The binding site on this VOC family protein from Rhodanobacteraceae poses a mixed chemical problem. Its strands and a connecting loop present oily methionine and phenylalanine side chains beside polar backbone groups, so a binder has to cover a nonpolar surface while finding partners for the polar atoms it buries.

Target sequence: MNLLPYLYFNGRCEEALSFYASCLGGGVSVLELHRFAGSPMAKEAPADWSQKIMHASLGTEGRPLLLASDGMANAPSEPPRGFSLAYGASSAEEADRVFAALAEGGNIQMAIGETFFAARFGMLTDRYGVAWMVNCDR

Starting minibinder, 64 residues: GEIKALLAMVRSKGPTPDELKAFFKNRVDTQKENGDDAMLAAMLSDFKEEDYDLYEFTKEEIAQ

The predicted pose of the binder on its target:
Amino acid sequence: MNLLPYLYFNGRCEEALSFYASCLGGGVSVLELHRFAGSPMAKEAPADWSQKIMHASLGTEGRPLLLASDGMANAPSEPPRGFSLAYGASSAEEADRVFAALAEGGNIQMAIGETFFAARFGMLTDRYGVAWMVNCDR
Amino acid sequence: GEIKALLAMVRSKGPTPDELKAFFKNRVDTQKENGDDAMLAAMLSDFKEEDYDLYEFTKEEIAQ
């Protein structure tokens, strides 16, 4: 059984996934990246969408963690609301590093720090409008 | 709103009243550092629907 978030970036997918790989570290990378050009969907995409991402995945050791695309240019592109990506760090040092990296160019909703339920917990919205919680268990 | 959902999540962790207040003090301090008066006002609106004691605490923290 596998269940993964699928995110839409409305033209910035490649940039966003590269950013996430850099922020998360730990062997996280873009595992698959397919553009509209040269795909079965090429005729359906406007000319300025040909190099945009039809489908991509971000993950580690060949295991996908997040799926994404730029969507179709003629479709509603409003990002979904009411969710956050929860990143569980293995150490407080990793949590602090990842939080700071993801927050660059974004907005901090709750500064990362110790809480009654975690060695670290923080909340942010990144530069692409994606909401994150970063935590490290005690 | 978003504060109401956050409160529900935090309450599921079983905090003491003081732990709950300390958690949301961080949120207030963060938004004051951001200068986000709209978010601070929204927090007060959401809290008074959930818990009067937390509302009063939050209101005082915003005012300081």

All structures here are computed, and every verdict comes from a predicted interface score rather than a measured affinity. Each variant is made from the running best, initially the starting design, and compared with it.

## Variant 1: positions 23 and 30

Binder Phe23 to Lys and Thr30 to Ile, both in helix 2, are together predicted to be very harmful. Phe23 originally sits against target Met110, Thr115, Phe117 and Phe121, while Thr30 covers target Ile108, Gln109 and Met110 and hydrogen-bonds to the Ala111 backbone. The variant cannot be placed reliably. A charge in an oily patch or the missing hydroxyl could each be responsible.

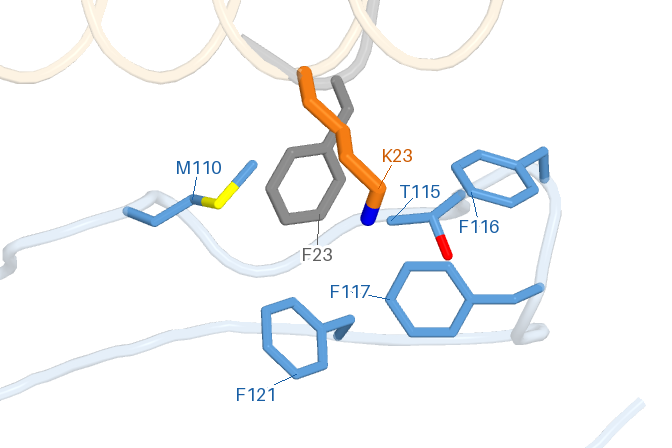
Phe23 to Lys, overlaid on the earlier pose, with the old side chain gray, the new one orange, and target Met110, Thr115, Phe116, Phe117 and Phe121 blue. In every panel, a dashed line is a polar contact in that particular model; the text counts only contacts that most of the models share.

## Variant 2: position 23

With binder Phe23 to Leu alone, predicted affinity decreases sharply. No dependable complex emerges. Leucine is still hydrophobic, so the patch around target Met110, Phe117 and Phe121 probably needs the reach and flat shape of the phenyl ring.

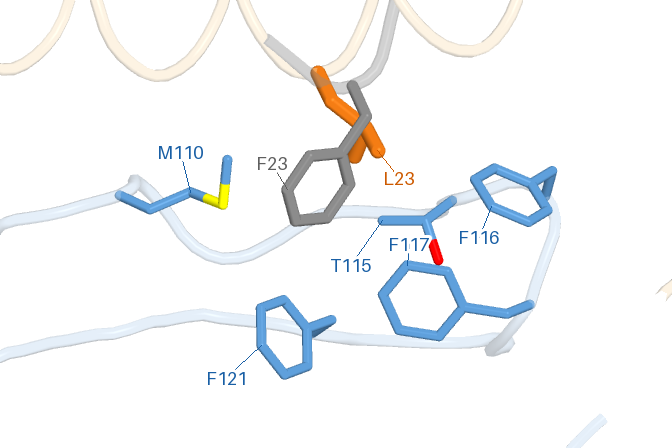
Phe23 to Leu, with target Met110, Thr115, Phe116, Phe117 and Phe121.

## Variant 3: position 19

Glu19 to Trp, in binder helix 2, is far inferior by the score. Glutamate rests against target Phe116, whereas the variant has no trustworthy placement. Another aromatic ring might seem a natural partner for phenylalanine, but the indole may be too bulky here.

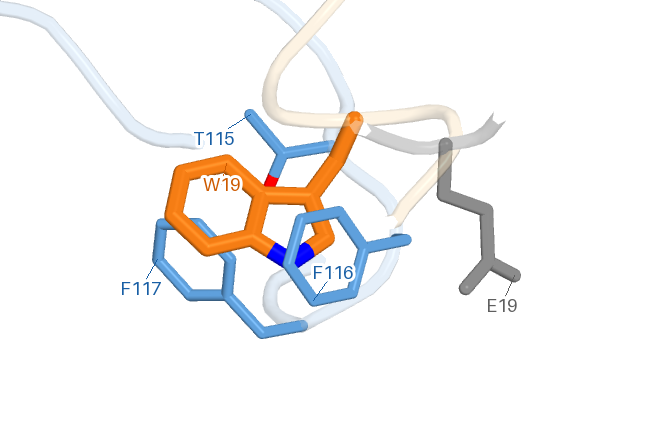
Glu19 to Trp, overlaid on the earlier pose beside target Thr115, Phe116 and Phe117.

## Variant 4: position 34

Swapping binder Asn34 to Gly greatly decreases predicted affinity. The asparagine, in helix 2, hydrogen-bonds to the backbone of target Ile108, and without it the binding mode is uncertain. Glycine removes the side-chain amide and tends to loosen helices, either of which could matter.

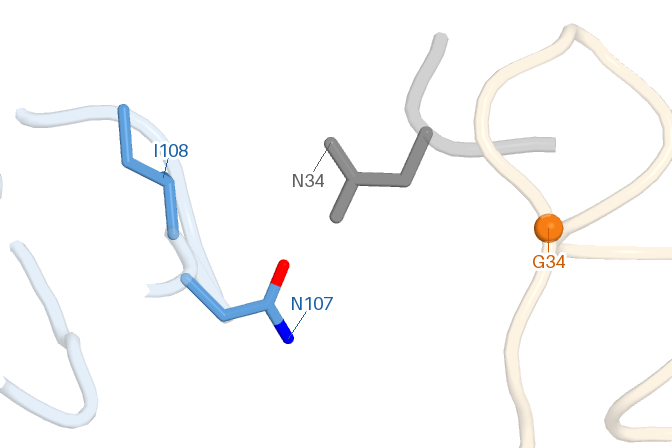
Asn34 to Gly, overlaid on the earlier pose near target Asn107 and Ile108.

## Variant 5: position 27

Arg27 to Gln, in binder helix 2, is predicted to be strongly harmful. Arginine lies against target Gln109 and hydrogen-bonds to its backbone. The shorter, neutral glutamine may fail to reproduce that arrangement, though there is no reliable complex to inspect.

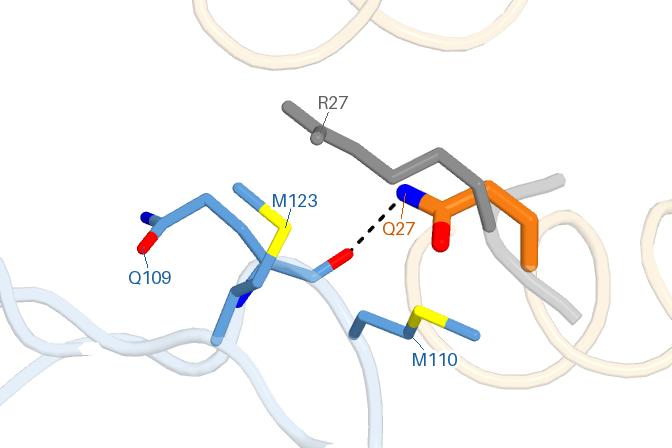
Arg27 to Gln, with target Gln109, Met110 and Met123.

## Variant 6: position 6

Predicted affinity decreases steeply with Leu6 to Glu in binder helix 1. Leucine makes a nonpolar contact with target Met123, and the variant finds no convincing fit. A carboxylate against methionine would probably give up water without gaining a polar partner.

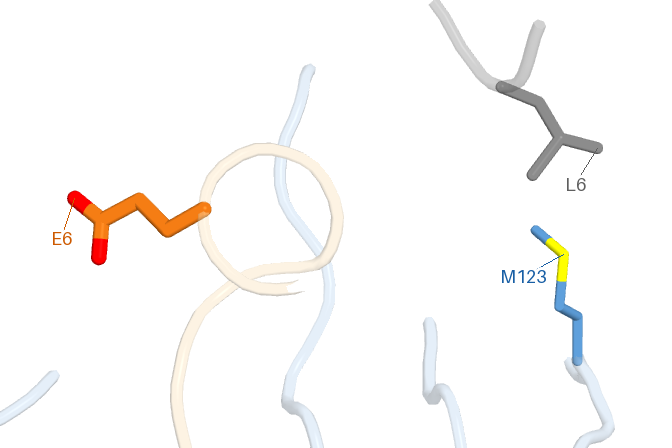
Leu6 to Glu, overlaid on the earlier pose next to target Met123.

## Variant 7: position 27

Binder Arg27 to Lys is much inferior by the score. The placement becomes unreliable, so the fate of the bond to the target Gln109 backbone is unknown. Positive charge alone apparently cannot stand in for arginine, with its longer reach and flat hydrogen-bonding tip.

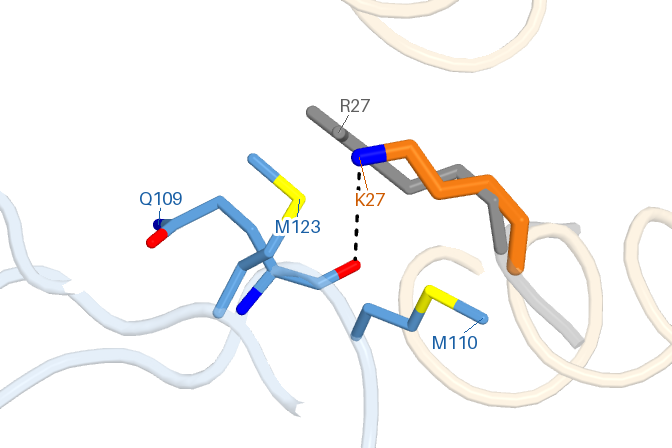
Arg27 to Lys, with target Gln109, Met110 and Met123.

## Variant 8: position 27

Reversing the charge, binder Arg27 to Glu, is predicted to be very harmful. No credible binding mode results. Glutamate cannot donate a hydrogen bond to the target Gln109 backbone as arginine can, and it likely offers little nonpolar contact in exchange.

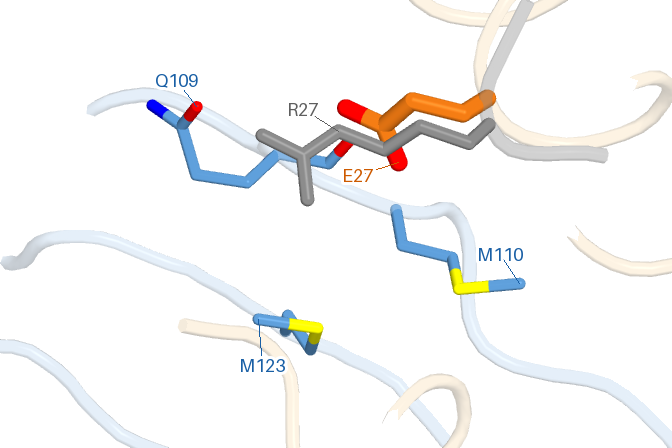
Arg27 to Glu, overlaid on the earlier pose by target Gln109, Met110 and Met123.

## Variant 9: positions 9 and 19

Binder Met9 to Tyr, in helix 1, together with Glu19 to Ile brings a large decrease in predicted affinity. The original residues meet target Phe121 and Phe116, respectively. A rigid phenol and a branched side chain could each fit poorly, but the variant's position is unresolved and neither swap can be singled out.

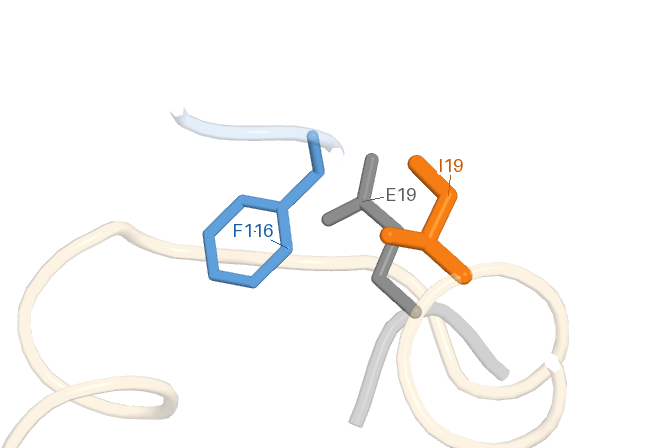
Glu19 to Ile, with target Phe116.

## Variant 10: positions 19 and 31

Binder Glu19 to Asp together with Gln31 to Leu is superior by the score, and both swaps enter the running best. Aspartate keeps the contact with target Phe116. Further along helix 2, Gln31 had bonded to the target Gln109 backbone, whereas leucine only grazes that residue. Binder Arg27 also stops lying against Gln109, though its backbone bond remains.

These contacts do not explain the gain, and neither swap is tested alone.

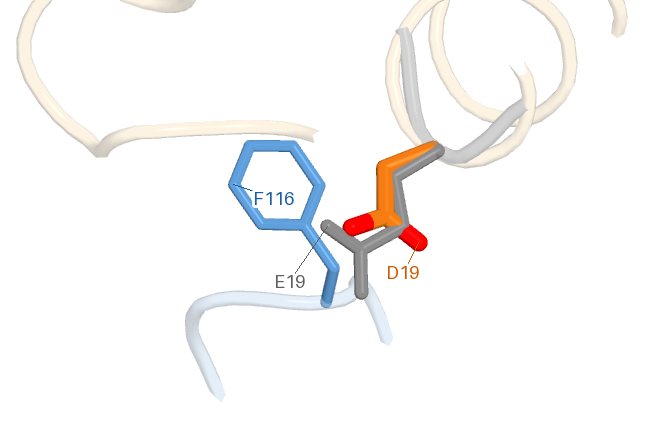
Glu19 to Asp, with target Phe116.

## Variant 11: position 26

With Asn26 to Arg in binder helix 2, predicted affinity increases, and the swap is carried forward. Asparagine touches target Met110 and bonds to the Ala111 backbone. Arginine retains both interactions, lies against target Gly113, and adds hydrogen bonds to the backbones of Gly113, Glu114 and Phe121. Neighbouring binder Arg27 now meets target Met110 too.

A long side chain ending in a fan of donors seems well suited to the carbonyls around this loop.

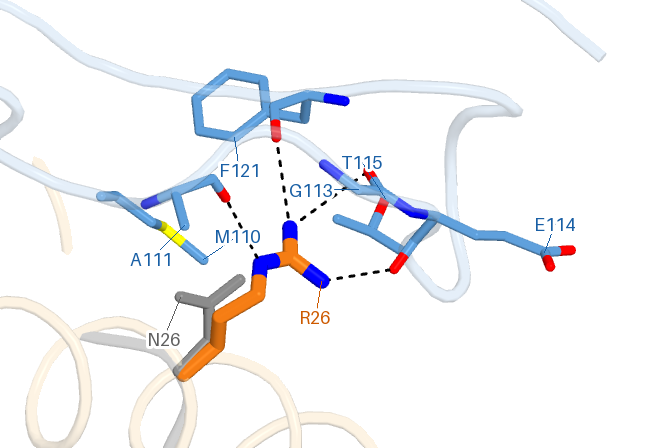
Asn26 to Arg, with target Met110, Ala111, Gly113, Glu114 and Phe121.

## Variant 12: position 23

Binder Phe23 to Trp is predicted to be severely harmful. The fit against target Met110, Thr115, Phe117 and Phe121 gives way to an uncertain placement. Since the smaller leucine also fares badly, this patch appears to select for size and shape as well as hydrophobicity.

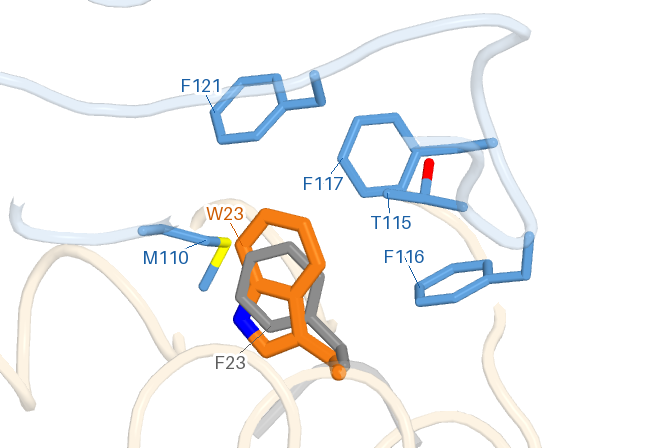
Phe23 to Trp, with target Met110, Thr115, Phe116, Phe117 and Phe121.

## Variant 13: position 26

Changing binder Arg26 to Lys decreases predicted affinity. Lysine still touches target Met110 and bonds to the Glu114 backbone, but loses the interactions with Ala111, Gly113 and Phe121. Binder Arg27 loses its Met110 contact as well. The charge is unchanged, which suggests that arginine's advantage lies in bridging backbone groups that a single amine cannot span.

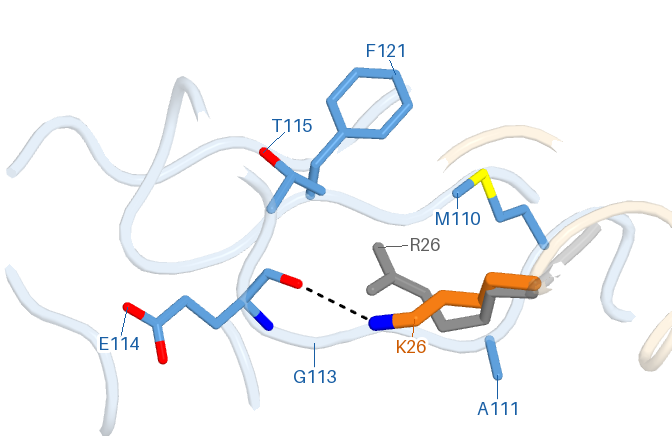
Arg26 to Lys, with target Met110, Ala111, Gly113, Glu114 and Phe121.

## Variant 14: position 31

Binder Leu31 to Lys is far inferior by the score. Where leucine only brushes target Gln109, lysine forms a hydrogen bond with it. However, binder Arg27 loses both its bond to the Gln109 backbone and its contact with target Met110. The new bond apparently does not repay the disturbance one helical turn away.

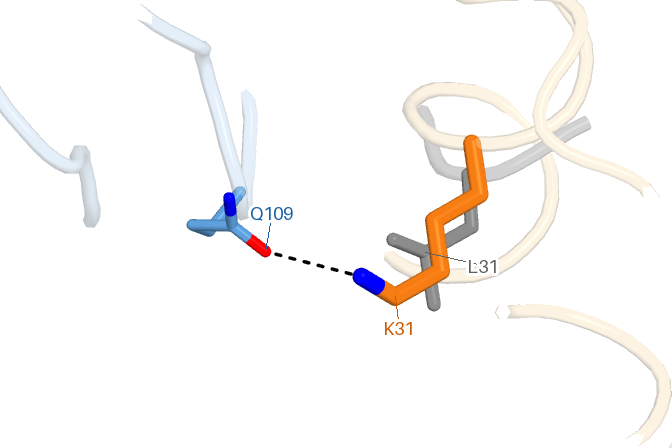
Leu31 to Lys, with target Gln109.

## Variant 15: position 27

Binder Arg27 to Ile is predicted to be helpful, and it joins the running best. Isoleucine stays against target Met110 but gives up the Gln109 backbone bond, while binder Met9 eases away from target Phe121.

The contacts alone do not account for the gain. A compact nonpolar group may cover Met110 at less cost than a flexible charged one, especially beside binder Arg26. The earlier glutamine, lysine and glutamate are all polar and were tried in the starting design, so both chemistry and surroundings differ.

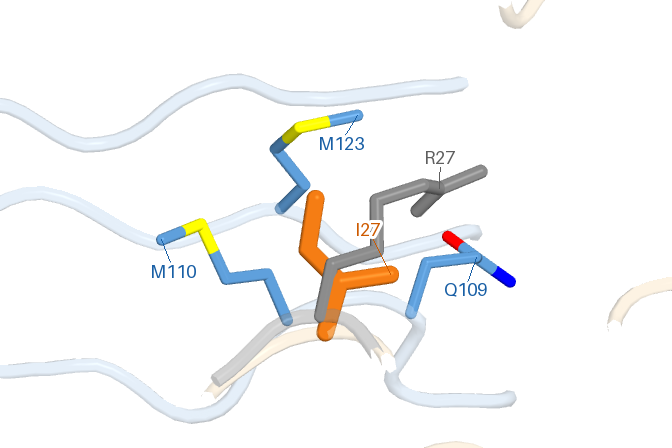
Arg27 to Ile, with target Gln109, Met110 and Met123.

## Variant 16: positions 9 and 61

Binder Met9 to Phe with Glu61 to Gln is predicted to be harmless, scoring about level with the running best, and neither swap is kept. Methionine now scarcely reaches target Phe121, whereas phenylalanine settles against Phe117 and Phe121. Position 61, in helix 4, has no lasting target contact in either form. The added aromatic contact brings no clear benefit in this pairing.

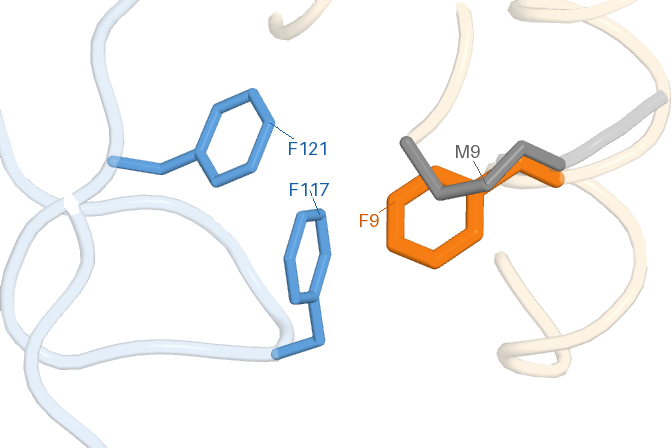
Met9 to Phe, with target Phe117 and Phe121.

## Variant 17: positions 9 and 29

When binder Met9 to Phe is paired with Asp29 to Lys, predicted affinity decreases. Phe9 again meets target Phe117 and Phe121, and neither residue at position 29, in helix 2, holds a contact with the target. Comparison with the previous variant casts suspicion on the charge reversal, perhaps acting within the binder, but no variant isolates it and the contacts offer no explanation.

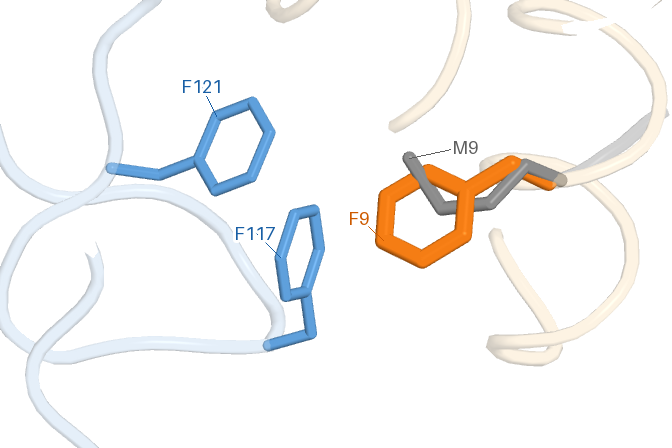
Met9 to Phe, beside target Phe117 and Phe121.

## The resulting design

The overall best is variant 15, carrying Glu19 to Asp, Asn26 to Arg, Arg27 to Ile and Gln31 to Leu. It is far superior to the start by the score and its interface is confidently predicted, though whether it really binds is unknown.

Final sequence: GEIKALLAMVRSKGPTPDDLKAFFKRIVDTLKENGDDAMLAAMLSDFKEEDYDLYEFTKEEIAQ

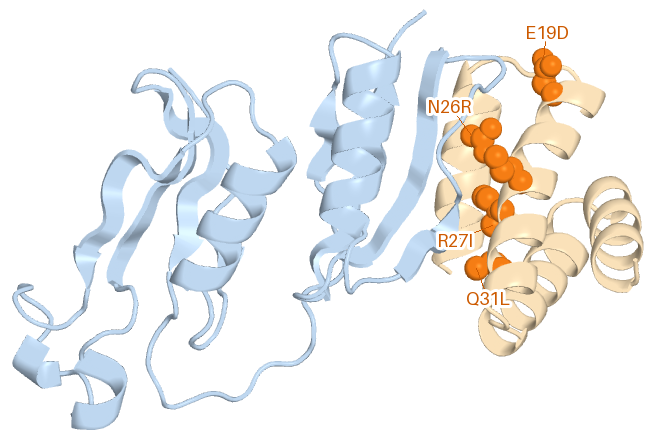
The whole final complex, with the target pale blue, the binder pale orange, and side chains that differ from the start as orange spheres.

## What this target wants

The predictions favor a closely fitted nonpolar centre, with binder Phe23 against target Met110, Thr115, Phe117 and Phe121, binder Leu6 on target Met123, and binder Ile27 on target Met110. Binder Val10, Lys13, Pro15 and a short acidic residue at 19 surround target Phe116.

Around that centre, they favor hydrogen bonds to the target backbone. Arginine at binder position 26 spans target Ala111, Gly113, Glu114 and Phe121, while binder Thr30 bonds to Ala111 and binder Asn34 to Ile108. At binder position 31, leucine is preferred over lysine despite hardly reaching the target.

The predictions argue against resizing Phe23, putting an acid at 6, tryptophan at 19 or glycine at 34, and treating lysine as equivalent to arginine. Glutamine and glutamate at 27 are also disfavored, at least in the starting design. An extra contact is no guarantee of higher predicted affinity, so each swap should be judged along with its effect on neighbouring residues.